# Side-chain choices for a minibinder against a bacterial glycolipid-binding domain protein

A tryptophan on a strand, close to a loop with two prolines, marks the site considered here on a bacterial glycolipid-binding domain-containing protein. Every structure and binding effect described below is predicted by computer, not measured.

Target sequence: MTSSIIWHRLDLPGHEIGKLVLRDDHRELSGTAIFTYERNPCKLDYLVVCDTGWRTRLARVTGVVGDREIDLSVSVDEEQRWRFNGDDCPAVSGCVDIDFGFSPSTNLLPVRRLSLKVGAAAEVKAAWLPFPSLTFEVLSQVYRRVGERTYQYESGDGTFVRVLEVNEAGFVTKYPGLWQAE

Starting binder sequence: GLTPEEARRERDRIRRLAAIVAEKMRRLQAEIDAAGDRDARRKLKALQRRLRRILRKLARARPDELIEIQIQMRHLYDAVHALAHEFRARQ

A model of the two together, with the target as the first chain:
């Protein structure tokens, strides 16, 4: 099964394509974001591979941020130990989901993994790649399913709160102020 | 548009994020000063000017401007985080 989506950015000039492929033994989330950041052209191609339980196992991000070359490789073992470009990354030990600061694509992962009923909520800790640093940090989050296709997302110890709209595949279709599906 | 109550909550969230950013800047300033890193000091000063501009915008903001201002503050947070990472990688 294959699902795809295109977003435009609401905060910067930019667009992104995302694609989800369900395989018998894993999940593949991929895409390409093209945008301008502080007058620098950026192109980031990404792949995230999850197990059938939506737990992150591998990720790759390649491309450019202005003249800065990006080539990031991530692996996660069965004990949620993270490696970043071949090095142990204990800062995000125990995190289950990868979260790209440059893309709404990875919000799909906890949406699918948590399988919340309407009215339910869960706290999660994401292995976050903030943009533009692209260096792992833990991001504490809360997902509350407030309707069939809507989640109240919270991060930054409550300093950031948005109601996200998602489609049937779990892709974010509206991220107020940041991304909107075309 | 935001209701008056939603706008009050959003202003409070922006103020709390600004306080977090300011604290990160203060700690980073101390590290930069201890290292004597002139380039990092210049970059941090520019970010401190951005914080003051965003706070002035917040003080005058209508409810329909708050989502944009929150995003500006988040971009500033990200820029401070990036500077801290660059600086610490050189230590």
């Amino acid at each position: 099964m294959t699902s795809s989506i295109i977003w435009h950015r609401l905060d910067l000039p930019g667009h992104e394509i995302g694609k989800l492929v369900l395989r018998d033994d894993h999940r593949e989330l991929s895409g390409t974001a093209i945008f301008t950041y502080e007058r620098n052209p950026c192109k980031l191609d990404y792949l995230v591979v999850c197990d059938t339980g939506w737990r992150t196992r591998l990720a790759r991000v390649t491309g450019v941020v202005g003249d800065r070359e990006i080539d990031l490789s991530v692996s996660v073992d069965e004990e949620q130990r993270w490696r970043f470009n071949g090095d142990d990354c204990p800062a995000v030990s125990g995190c289950v989901d990868i979260d790209f600061g440059f893309s709404p694509s990875t919000n799909l992962l906890p949406v699918r993994r948590l399988s919340l009923k309407v009215g339910a909520a869960a706290e999660v800790k994401a292995a976050w790649l903030p943009f533009p640093s692209l260096t792992f940090e833990v991001l504490s989050q809360v997902y509350r399913r407030v309707g069939e296709r809507t989640y109240q997302y919270e991060s930054g110890d409550g300093t950031f709160v948005r109601v996200l709209e998602v489609n049937e595949a779990g892709f974010v279709t509206k991220y107020p102020g940041l991304w909107q599906a075309e | 548009g935001l209701t008056p109550e939603e706008a009050r909550r959003e202003r409070d969230r922006i103020r709390r994020l600004a306080a977090i950013v300011a604290e990160k800047m203060r700690r980073l300033q101390a590290e930069i000063d201890a290292a004597g890193d002139r380039d990092a000091r210049r970059k941090l000063k520019a970010l401190q000017r951005r914080l003051r501009r965003i706070l002035r915008k917040l003080a005058r903001a209508r409810p329909d401007e708050l989502i944009e201002i929150q995003i500006q503050m988040r971009h500033l947070y990200d820029a401070v985080h990036a500077l801290a990472h660059e600086f610490r990688a050189r230590q």

The 91-residue minibinder lays its third helix across that tryptophan, target W128, while its first and second helices make further contacts. Each candidate is made from the current lead, initially the starting design, and judged against it.

## 1. R13Y

Problem: What does R13Y, in the binder's first helix, do?

Solution: It is expected to hurt badly. Binder R13 rests against target T159 and V161, whereas the tyrosine candidate cannot be placed reliably on the target. A rigid ring may not fit where a flexible arginine does. R13 stays.

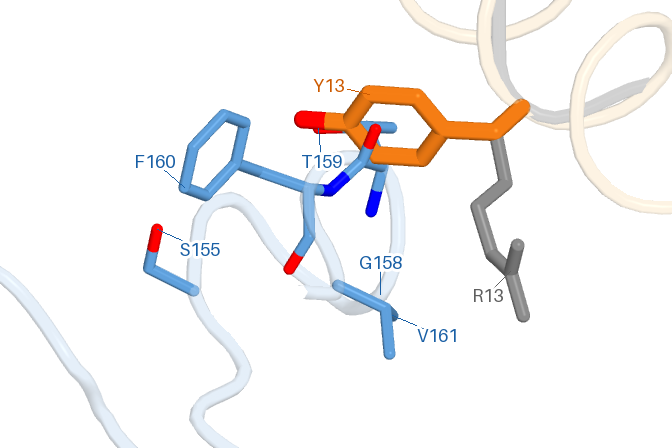
R13Y is laid onto the earlier design's pose, with the old side chain gray, the new one orange, and target residues including T159, F160 and V161 blue. The close-ups each come from a single predicted structure, whose polar contacts are dashed; the text counts only contacts that most of the models share.

## 2. H85S

Problem: How does H85S, late in the third helix, fare?

Solution: Little difference is expected. Serine gives up histidine's hydrogen bond and packing with target T135 and only grazes target S133. Binder H81 gains contact with target P130, which may offset the loss. The current lead keeps H85.

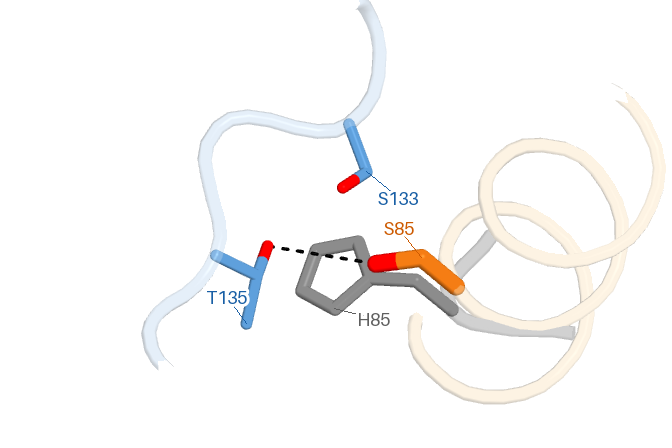
H85S is shown beside target S133 and T135.

## 3. H75Q

Problem: What follows from H75Q, midway along the third helix?

Solution: This change is expected to hurt. Both side chains hydrogen-bond to target D11, but only histidine also packs against it, suggesting that the flat ring contributes. Despite a new hydrogen bond from binder Q70 to target R162, the candidate is set aside.

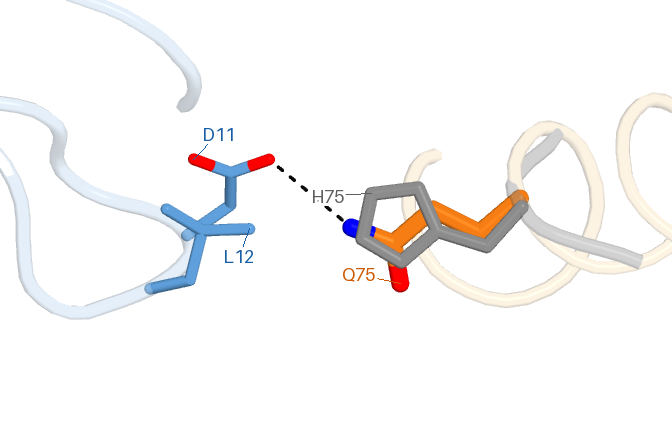
H75Q appears with target D11 and L12.

## 4. A82S

Problem: Does adding a hydroxyl to the third helix through A82S matter?

Solution: Predicted binding stays about level. Alanine lies against target P132 and S133, and serine keeps only the proline contact, while binder R13 picks up target G158. Either small side chain seems acceptable beside this loop, and A82 remains.

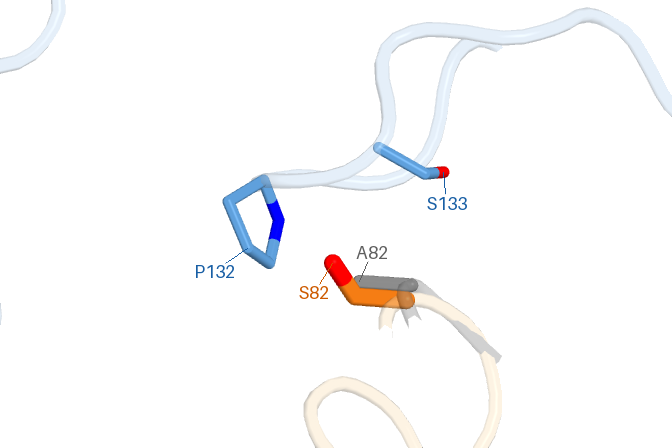
A82S is drawn next to target P132 and S133.

## 5. D78E

Problem: What happens when D78E lengthens an acidic side chain in the third helix?

Solution: The expected effect is neutral. Aspartate skims target W128, F131 and P132, and glutamate skims only the last two. The backbone of binder I67 gains a hydrogen bond to target R162, but the extra length brings no closer packing, and the change is not kept.

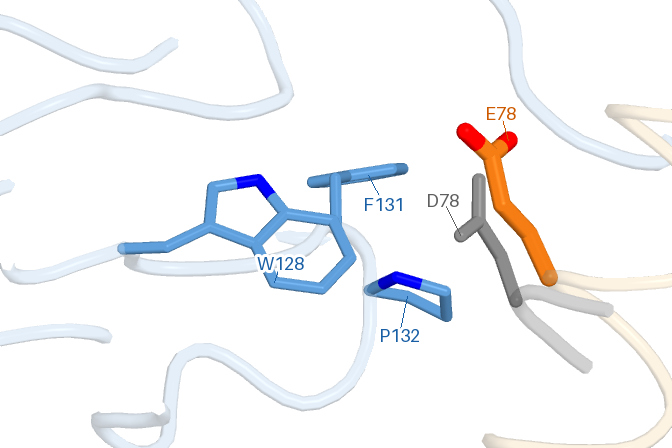
D78E is shown near target W128, F131 and P132.

## 6. I67V

Problem: How does the binder respond to I67V, early in the third helix?

Solution: It is expected neither to help nor to hurt. Isoleucine and valine both brush target R162 and G177, so the missing carbon probably does little at the interface. The current lead retains I67.

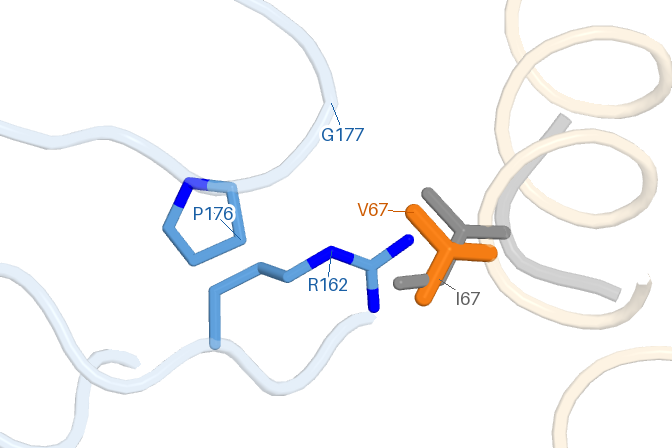
I67V appears alongside target R162, P176 and G177.

## 7. R74D

Problem: What comes of reversing a third-helix charge with R74D?

Solution: The reversal is expected to hurt severely. Arginine makes only light contact with target W128, S155 and F160, yet the aspartate candidate has no dependable modelled position. Such slight contacts do not explain the loss, although a long, positive side chain may suit these aromatic neighbours better than a short acid. R74 stays.

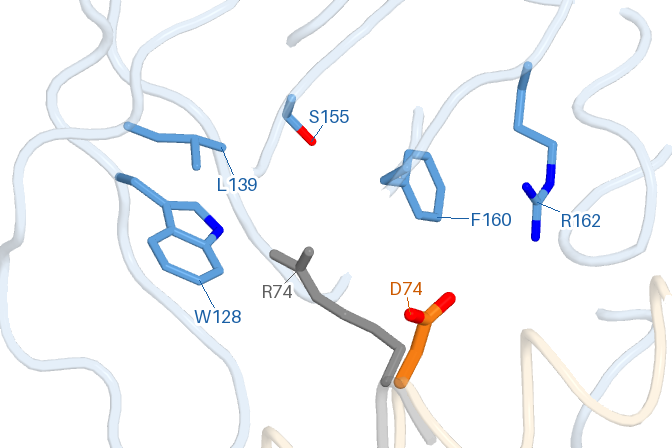
R74D is shown among target W128, L139, S155, F160 and R162.

## 8. D78N

Problem: What if D78N replaces the third helix's aspartate with an amide?

Solution: This is expected to help. Asparagine still just reaches target F131 and P132 and loses the faint contact with W128, so packing offers no explanation. Since glutamate keeps the charge and makes no difference, the likely benefit is removing a negative charge beside a nonpolar loop. This candidate becomes the current lead.

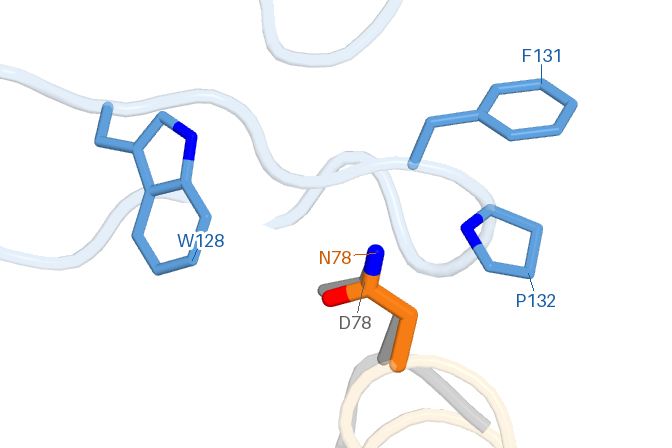
D78N is drawn with target W128, F131 and P132.

## 9. I67K

Problem: How does I67K, which puts a charge early in the third helix, turn out?

Solution: Lysine is expected to hurt greatly. Isoleucine lightly touches target R162, P176 and G177. Lysine settles against P176, while binder R16 loses its packing with target T159. Valine is tolerated here, so the trouble may be lysine's length or its positive charge near target R162. The change is dropped.

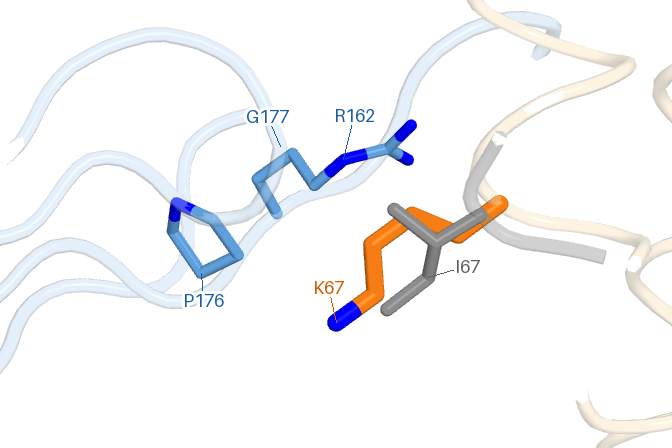
I67K is shown beside target R162, P176 and G177.

## 10. I71V

Problem: What is the effect of trimming a third-helix side chain with I71V?

Solution: The trim is expected to help. Valine sits against target G177 and L178 just as isoleucine does, so the contacts alone give no reason. Perhaps the smaller group fits more comfortably while staying nonpolar. The current lead now carries D78N and I71V.

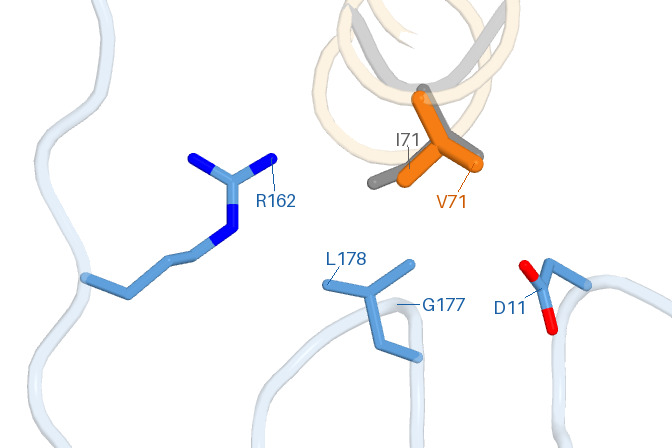
I71V appears with target D11, R162, G177 and L178.

## 11. V71K

Problem: What does V71K do at that same position?

Solution: It is expected to hurt a great deal. Valine nestles against target G177 and L178, but with lysine no convincing arrangement of the complex emerges. A long, charged side chain is probably hard to accommodate on this nonpolar patch. V71 stays.

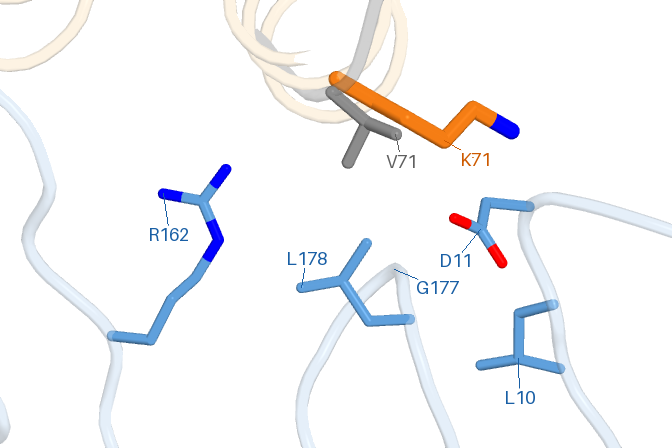
V71K is drawn among target L10, D11, R162, G177 and L178.

## 12. V71H

Problem: How does a ring compare there, in V71H?

Solution: Histidine, too, is expected to hurt sharply. It presses against target D11 and L178 instead of G177 and L178. Binder H75 loses its packing with target D11 and L12, and binder I67 loses target P176. Binder N78 gains a hydrogen bond to the backbone of target F131, and binder A82 meets target S133, but these do not compensate. The variants together suggest room for only a small nonpolar group, and V71 is retained.

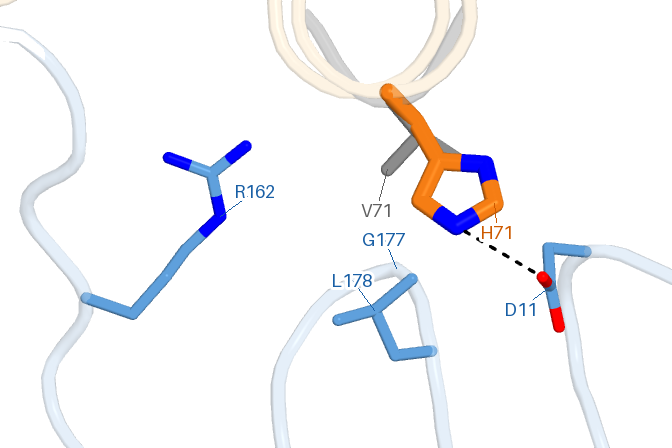
V71H is shown with target D11, R162, G177 and L178.

## 13. R16L

Problem: Where does R16L, in the first helix, leave the design?

Solution: The swap is expected to hurt. Leucine preserves arginine's packing against target T159 but cannot replace its hydrogen bonds to the backbone of target D157 and G158, which probably accounts for the cost. Binder H75 also loses contact with target L12. The current lead keeps R16.

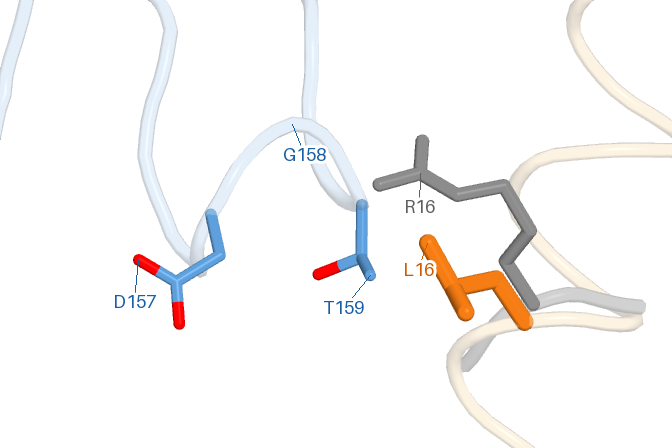
R16L appears next to target D157, G158 and T159.

## 14. H81I

Problem: What results when H81I makes a third-helix position nonpolar?

Solution: Isoleucine is expected to help. It gives up histidine's hydrogen bond to target E137 but still lies against that residue. Relative to the current lead, binder Y77 gains packing with target W128, and binder A82 with target S133. Better seating of the helix may outweigh the lost bond. H81I is carried forward with D78N and I71V.

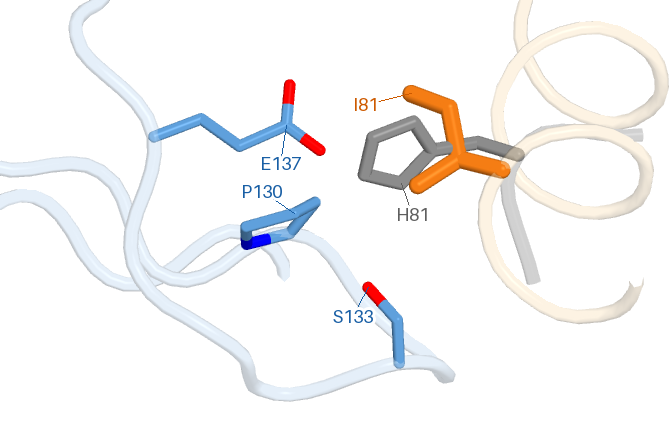
H81I is drawn near target P130, S133 and E137.

## 15. Y77R

Problem: How does Y77R, a turn earlier on the same helix, fare?

Solution: Arginine is expected to hurt. Both side chains lean on target W128, and binder N78 even gains a hydrogen bond to the backbone of target F131, so the contacts leave the loss unexplained. Tyrosine's aromatic ring may simply match the tryptophan better. Y77 stays.

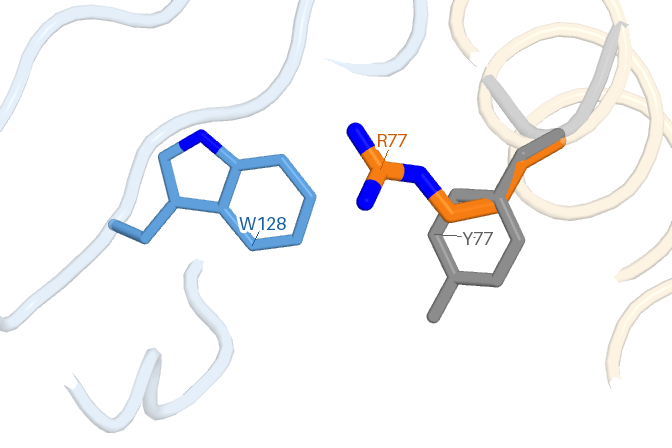
Y77R is shown against target W128.

## What this target wants from a binder

The best design overall combines I71V, D78N and H81I, and is predicted to bind far better than the start.

Final binder sequence: GLTPEEARRERDRIRRLAAIVAEKMRRLQAEIDAAGDRDARRKLKALQRRLRRILRKLARARPDELIEIQVQMRHLYNAVIALAHEFRARQ

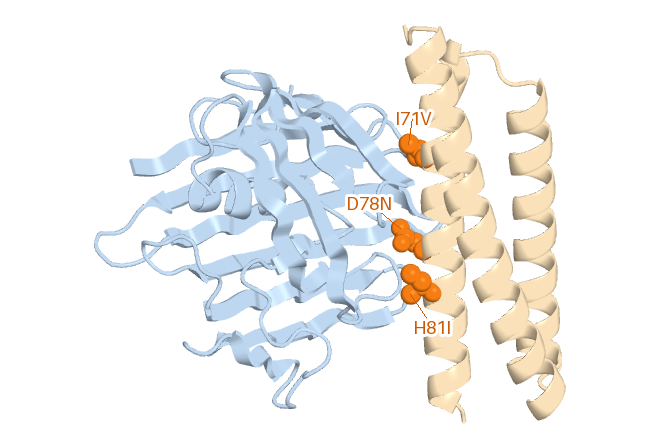
The whole final complex shows the target in pale blue and the binder in pale orange, with side chains that differ from the start as orange spheres.

On the binder's third helix, the predictions favor a small nonpolar residue at 71 against target G177 and L178, histidine at 75 against target D11, and tyrosine at 77 against target W128. They prefer a neutral amide to an acid at 78, and isoleucine to histidine at 81. Binder positions 82 and 85 tolerate serine, and 67 tolerates valine.

They also favor keeping three binder arginines: R13 against target T159 and V161, R16 bonded to the backbone of target G158, and R74 against target F160. Salt bridges from binder E10 to target R162 and from binder R50 to target E38 appear in both the starting and final models, though no candidate tests them.

The changes predicted to cost most, and so the first to avoid, are tyrosine at binder position 13, lysine at 67, lysine or histidine at 71, and aspartate at 74.